Shaping a minibinder against a Prevotella sorting-domain protein

A phenylalanine on a beta strand marks our site, with acidic side chains and an aromatic loop nearby. It belongs to a secretion system C-terminal sorting domain-containing protein from Prevotella. Every structure and binding outcome here comes from prediction, and none has been measured.

Here is the target: MKLRLLVFIGLMTNLLVSAQAQTSSNDVVFLDEQGRVITNNTTVVLNKVEKTTFPFEGNKISGKVYIQNKSDKSQDVSLSYTINDIDEGDVQVCAYGNCTFHSEAGTYEVGSKLFPIGLKKEAVEIDHSYGEFENCTVTLKLTIKESGSQEEKAGPMITVKFDTKATGIAAVASQKGITYDVYNTQGVLLHKQLTSLTNLPKGVYIVKQTGVAYTKKYVIR

And here is the starting binder, 65 residues long: GEEERKKQILKDLEEFLEFLKKELEKFKEEAAKVPDDSEKLENRAKFLNDGKRGTVKFIKYIKSQ

Predicted starting complex, target first:
């Protein structure tokens, strides 16, 4: 009896933690341009700048992701974005035939669309237009409702960072969903399937990219 | 003088912005009636939206002068 109660309490606790963390559904996902799933809470770094001329000479960093219904039910999918910080210019998000742009931190809605059963993907275009100061971070978030349900569920969210100075392994990992196994210099595994190397303490590490046959020495100073 | 010229430029830009907003709304209503040309109509709506975005940037620039 006490053991069964602990199991039920543990299950209820896990459900409450999942609800508080806004556990994402696997029913609807973000995809990158190669069609790979971008996992929930991933930061995508965009770093390819183009020059713009209208109305003034400036810079623009652009990217594209996709939304796809992977479930066996029709889903009503709402898209919102939060400009977390922006030093200059604006952010534009285009999806569902609708474009919005804003120049201040805040949360904005793009709209919603019914995704029928099937693997047809929907494009989400995002860009940041600025003159001199490129710093900008935006979180894209989906809210999901199954057809016939009154209950909205948290979908996945991803963070887009506009950063032309992001280089090396950390920038690549953020953009492509690449993971790393990290070892100390004695070959002891410290982290498995790490998505970002920027949080490692100062030191020397041996880094193996998942799916690559060779390892690389990585120094964090 | 210069302040009067700035006010006139801002007035013209605000009127142009309102014109673009109305054209975009009108075009979206027309697009709802013609489902077979959705790509062409979507591209035109995007063009009008780009015009709005650039006009807003120009207004901010003039105000900062």
């Amino acid at each position: 009896m006490k053991l069964r109660l602990l199991v039920f309490i543990g299950l209820m606790t896990n459900l409450l933690v999942s609800a508080q963390a806004q556990t994402s559904s696997n029913d609807v996902v973000f995809l990158d341009e190669q069609g790979r799933v971008i996992t929930n809470n991933t930061t995508v770094v965009l770093n390819k700048v183009e020059k713009t001329t209208f109305p003034f000479e400036g810079n623009k960093i652009s990217g594209k992701v996709y939304i796809q219904n992977k479930s066996d039910k029709s889903q009503d999918v709402s898209l919102s974005y939060t400009i977390n910080d922006i030093d200059e210019g604006d952010v534009q998000v285009c999806a569902y035939g609708n474009c919005t742009f804003h120049s201040e931190a805040g949360t904005y809605e793009v709209g919603s669309k019914l995704f029928p059963i099937g693997l047809k993907k929907e494009a989400v275009e995002i860009d940041h237009s600025y003159g001199e100061f490129e710093n900008c971070t935006v979180t894209l978030k989906l809210t999901i409702k199954e057809s016939g349900s009154q209950e909205e569920k948290a979908g996945p969210m991803i963070t887009v960072k506009f950063d032309t100075k992001a280089t090396g392994i950390a920038a690549v990992a953020s953009q492509k969903g690449i993971t790393y196994d990290v070892y100390n210099t004695q070959g002891v595994l410290l982290h498995k399937q790490l998505t970002s190397l920027t949080n490692l303490p100062k030191g020397v590490y041996i880094v193996k990219q998942t799916g690559v046959a060779y390892t690389k020495k990585y120094v964090i100073r | 003088g210069e302040e009067e010229r700035k006010k006139q430029i801002l007035k013209d830009l605000e009127e142009f912005l309102e014109f673009l907003k109305k054209e975009l709304e009108k075009f979206k209503e027309e697009a709802a009636k013609v489902p077979d040309d959705s790509e062409k109509l979507e591209n035109r709506a995007k063009f009008l939206n780009d015009g709005k975005r650039g006009t807003v940037k120009f207004i901010k620039y003039i105000k900062s002068q």

That phenylalanine is the target's F101, and the binder's second helix lies against it. Each round is compared with the working design, the best so far.

We begin on that helix with K52Q and R53F. Both original residues touch target F101, and R53 also contacts Q92 and forms salt bridges with D90 and D127. Predicted binding is reduced, and no reliable pose emerges. Losing the charge pairs is a plausible cause.

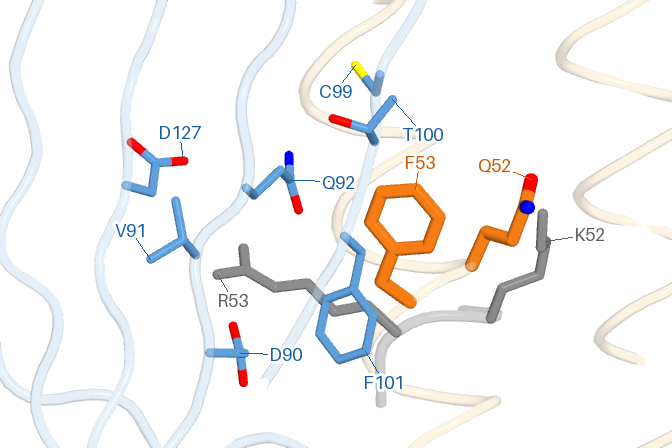
R53F and K52Q near target D90, F101 and D127, with old side chains gray, new ones orange and target residues blue. Each close-up shows one of several predicted models, with close polar atoms joined by dashes; the text follows the consensus of the predictions, so the two can differ.

Round two combines D36Q, at a binder loop position without steady contacts, with G54Y, where glycine grazes target F54 and P55. Predicted binding is improved, and we keep both. The tyrosine rests against those two residues while Q36 stays free, so filling that gap probably helps.

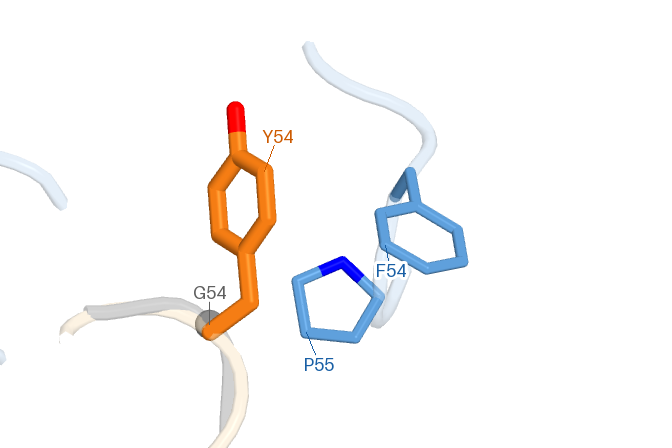
G54Y beside target F54 and P55.

Next come N49S, Y54D and F58Q. On the target, N49 hydrogen-bonds to Q92 and touches C99 and F101, Y54 meets F54 and P55, and F58 meets F56. Predicted binding is essentially unchanged, so the working design stays. In a shifted pose, serine retains the Q92 bond and both other side chains reach the aromatic loop, which may explain the tolerance.

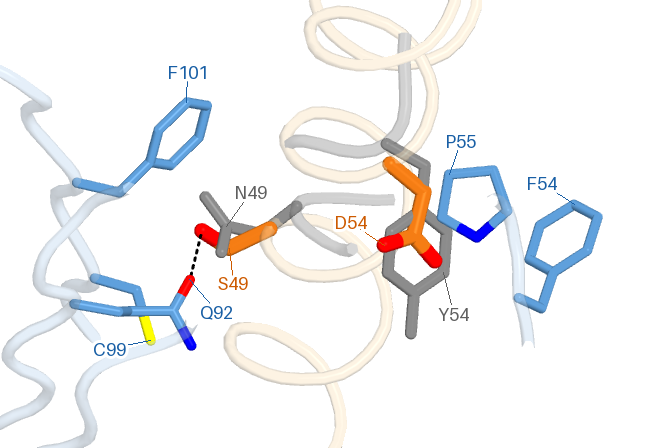
N49S and Y54D with target F54, P55, Q92 and C99.

Round four tries K52V, F58D and K60Y, whose original residues contact target F101, F56 and S103, respectively. The set is predicted to weaken binding sharply, and the binder cannot be placed with confidence. A carboxylate may suit the aromatic loop poorly, though no replacement is isolated.

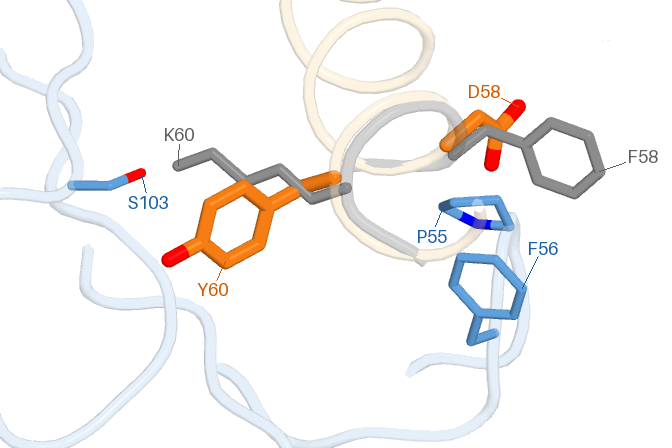
F58D and K60Y, laid onto the earlier pose, near target P55, F56 and S103.

Now take Y54K and V56W. The tyrosine lies against target F54 and P55, the valine against F101. This variant underperforms badly in silico, with no dependable pose. Tryptophan may be too bulky for the valine's place, and lysine may add a cost.

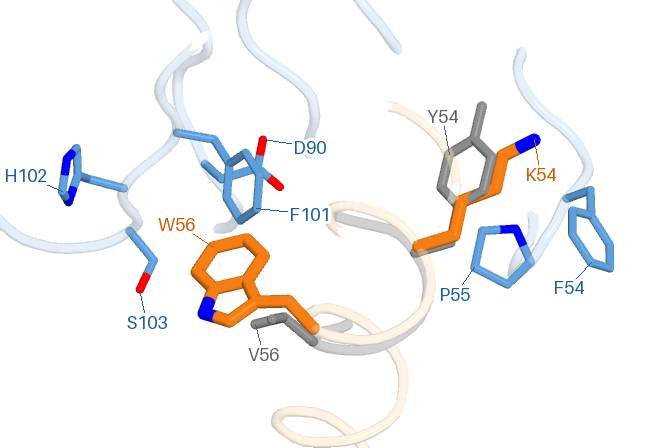
V56W and Y54K with target F54, P55 and F101.

Round six makes E39Q and G51M, where neither residue has a steady partner, and Y54D, opposite target F54 and P55. Predicted binding is greatly reduced, and the placement is uncertain. Since Y54D was tolerated in other company, crowding by methionine is one possibility.

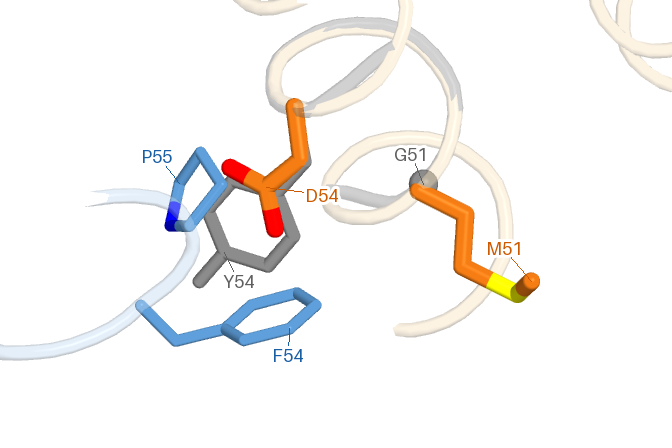
Y54D and G51M, overlaid on the earlier pose, beside target F54 and P55.

Then we have R53L, V56F and K57R. R53 pairs with target D90 and D127, V56 touches F101, and K57 reaches P55, D90 and S129. The trio is expected to reduce affinity severely, and no convincing complex forms. Lost charge pairing and added bulk could both contribute.

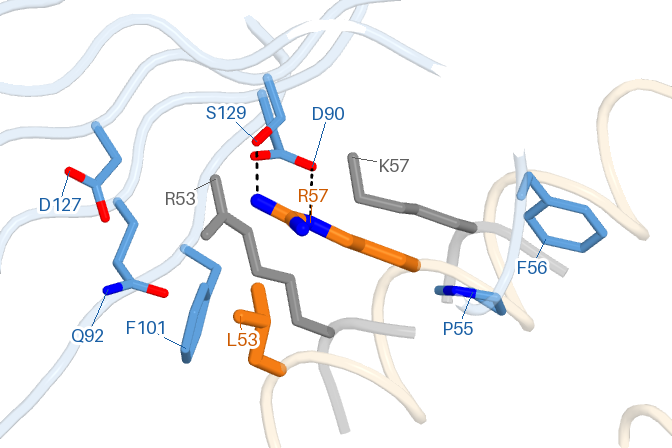
R53L and K57R among target P55, D90, D127 and S129.

Round eight brings K46H, R53Y and Y61F. K46 forms a salt bridge with target E125, R53 with the two aspartates, and Y61 leans on target F56. Predicted binding is much reduced, leaving no trustworthy pose. Removing two positive charges probably suits this acidic surface poorly.

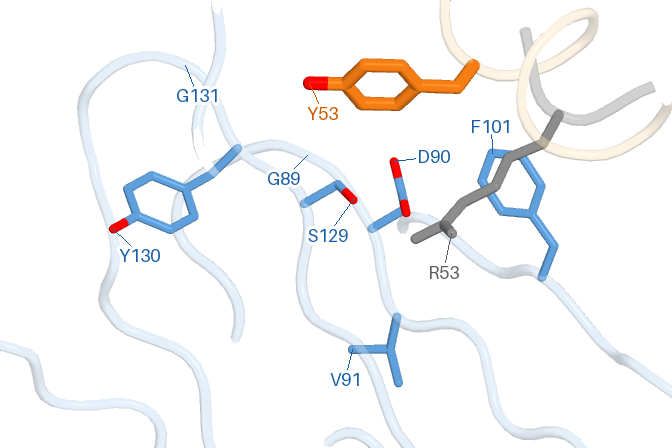
R53Y near target D90, F101 and S129.

What about N49H with Y61M? The asparagine sits among target Q92, C99 and F101, and the tyrosine against F56. The pair is predicted to weaken binding greatly. Without a credible pose, we can only suspect that histidine fits badly or that the tyrosine ring is missed.

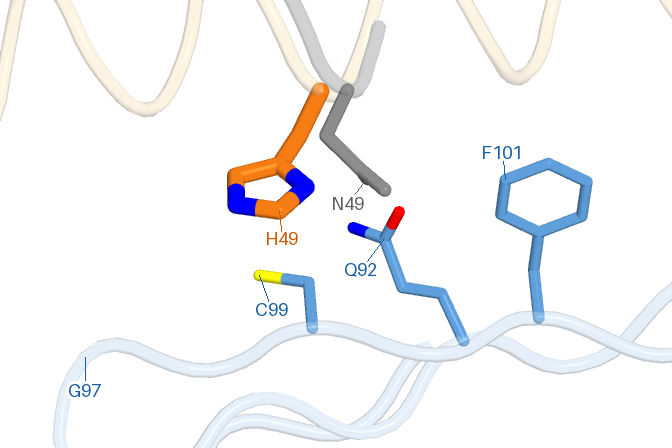
N49H with target Q92, C99 and F101.

Round ten pairs N49S, at the hydrogen bond to target Q92, with R53Q, at the salt bridges to D90 and D127. It underperforms heavily in silico and has no reliable placement. Serine was tolerated earlier, so suspicion falls on losing the arginine.

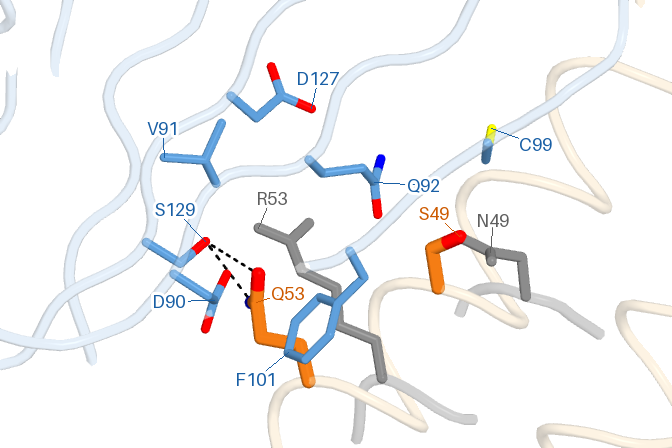
R53Q and N49S facing target D90, Q92 and D127.

We turn to D37V, N49S and K52M. D37, in the binder's loop, has no steady contact, N49 bonds to target Q92, and K52 lies on F101. Predicted binding is greatly improved, and all three enter the working design. The pose shifts, with V37 meeting target Y96 and making a backbone hydrogen bond to E122. S49 retains Q92 and M52 retains F101, while binder K28, V34 and Q36 gain target N98, K113 and K121, respectively. Removing a negative charge near E122 plausibly lets the loop settle.

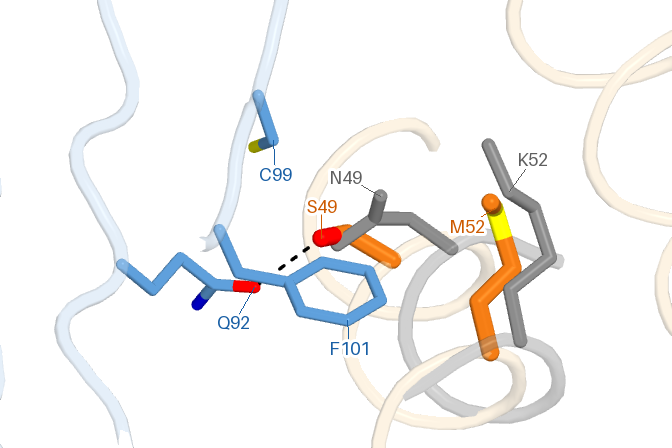
N49S and K52M against target Q92, C99 and F101.

Round twelve makes F27V in the first helix and E42F in the second. F27 only brushes target G97, while E42 hydrogen-bonds to its backbone. The pair is expected to enhance affinity, and we carry it forward. V27 remains peripheral, but F42 nestles against target C94, A123 and E125, suggesting that the ring's packing outweighs the lost bond.

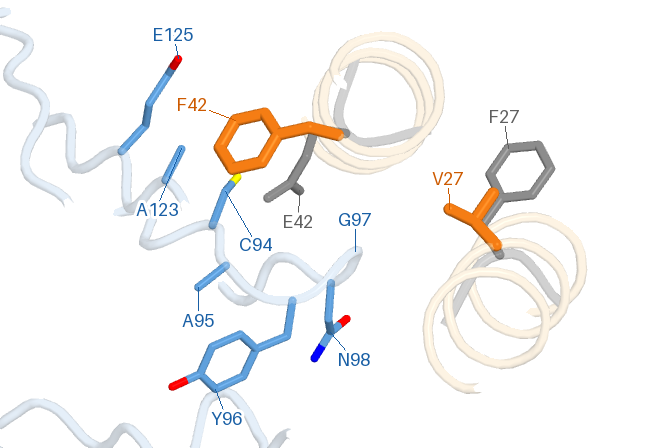
E42F and F27V with target C94, G97, A123 and E125.

Consider Q36W and R53G. Q36 touches target L119 and bonds to the backbone of K121, while R53 holds the aspartate pair. Predicted binding is sharply reduced. The pose moves, neither new residue finds a steady partner, and binder K46 and M52 lose contacts too. Two anchors seem to go at once.

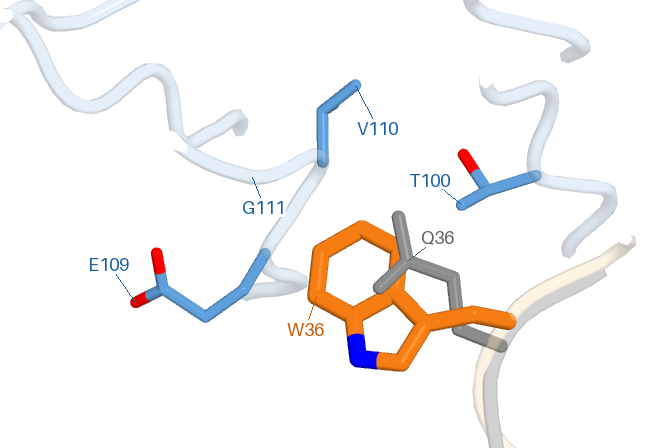
Q36W, with the old binder laid onto the new pose, near target T100, E109 and V110.

Round fourteen tries K28M, Y54L and K60A. K28 rests on target N98, Y54 on F54 and P55, and K60 skims S103. Predicted binding is about unchanged, and the working design stands. Methionine keeps N98, leucine meets target P55 and F56, and alanine has no steady contact. Similar packing may suffice, even though binder K57 loses P55 and S129.

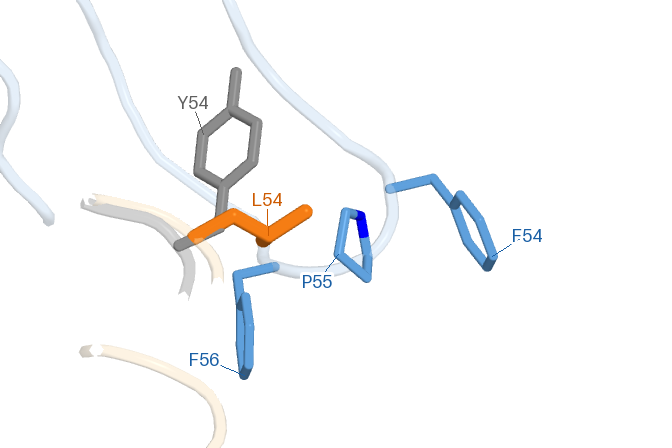
Y54L beside target F54, P55 and F56.

Next are A45Q, where alanine touches target G97, and R53N, opposite D90 and D127. The variant underperforms in silico. Q45 bonds to the target backbone at G97 and N98, and N53 bonds to D90 while still touching F101. These neutral hydrogen bonds apparently cannot make up for the arginine's salt bridges.

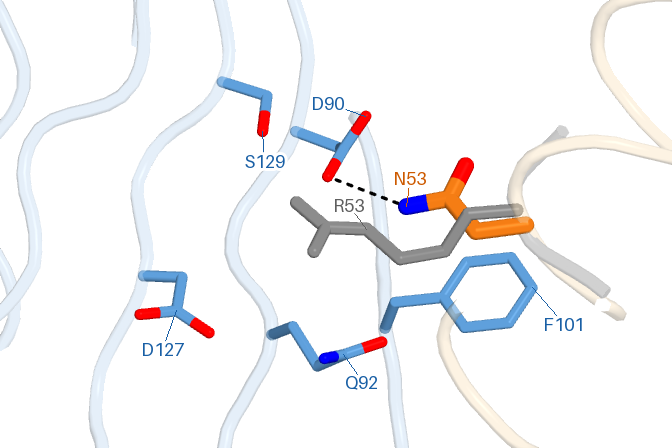
R53N with target D90, Q92, F101 and D127.

Round sixteen combines V37I and D50E. V37 fits against target Y96, K113 and E122, while D50 bonds to Q92 near the like-charged D127. The replacements are predicted to weaken binding. Isoleucine makes only glancing contact, and E50 trades Q92 for a salt bridge with target K60, still close to D127. Both positions may prefer the shorter side chain.

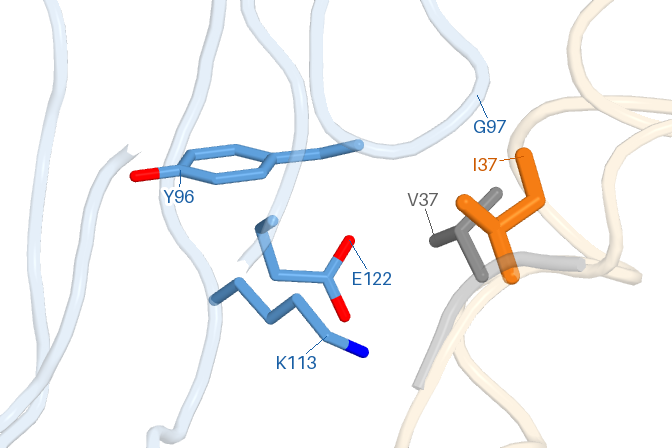
V37I near target Y96, K113 and E122.

The best design overall comes from round twelve and far outperforms the start in silico, with a confidently modelled interface. It carries F27V, D36Q, D37V, E42F, N49S, K52M and G54Y.

Its sequence is: GEEERKKQILKDLEEFLEFLKKELEKVKEEAAKVPQVSEKLFNRAKFLSDGMRYTVKFIKYIKSQ

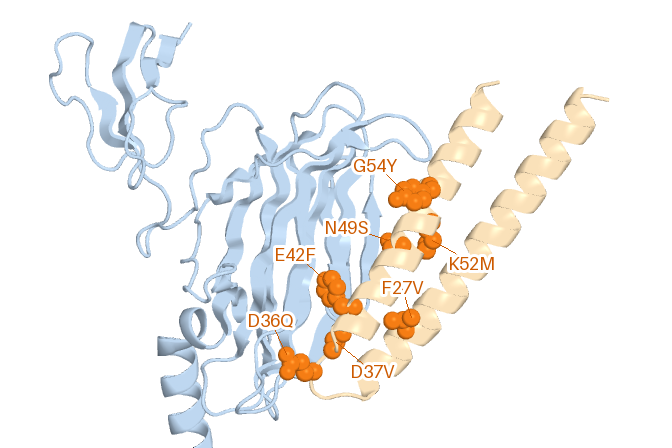
The whole final complex, with the target pale blue, the binder pale orange and side chains that differ from the start as orange spheres.

So what does this target want? The predictions favor a helix with arginine at binder position 53, paired with target D90 and D127. Every variant lacking it fares worse, though each carries other replacements too. Around it, they favor methionine at 52 and a compact valine at 56 against target F101, small polar residues at 49 and 50 for Q92, and lysine at 46 for E125.

Toward one end, binder Y54, K57, F58 and Y61 cover the target's aromatic loop, and position 54 appears to accept several side chains that reach it. Toward the other, the predictions favor phenylalanine at 42 and a binder loop with Q36 and V37, combining close packing with backbone hydrogen bonds.

The apparent things to avoid, all inferred from combined replacements, are neutralizing binder position 53, adding bulk at 37, 49, 50, 51 or 56, and placing an acid at 58.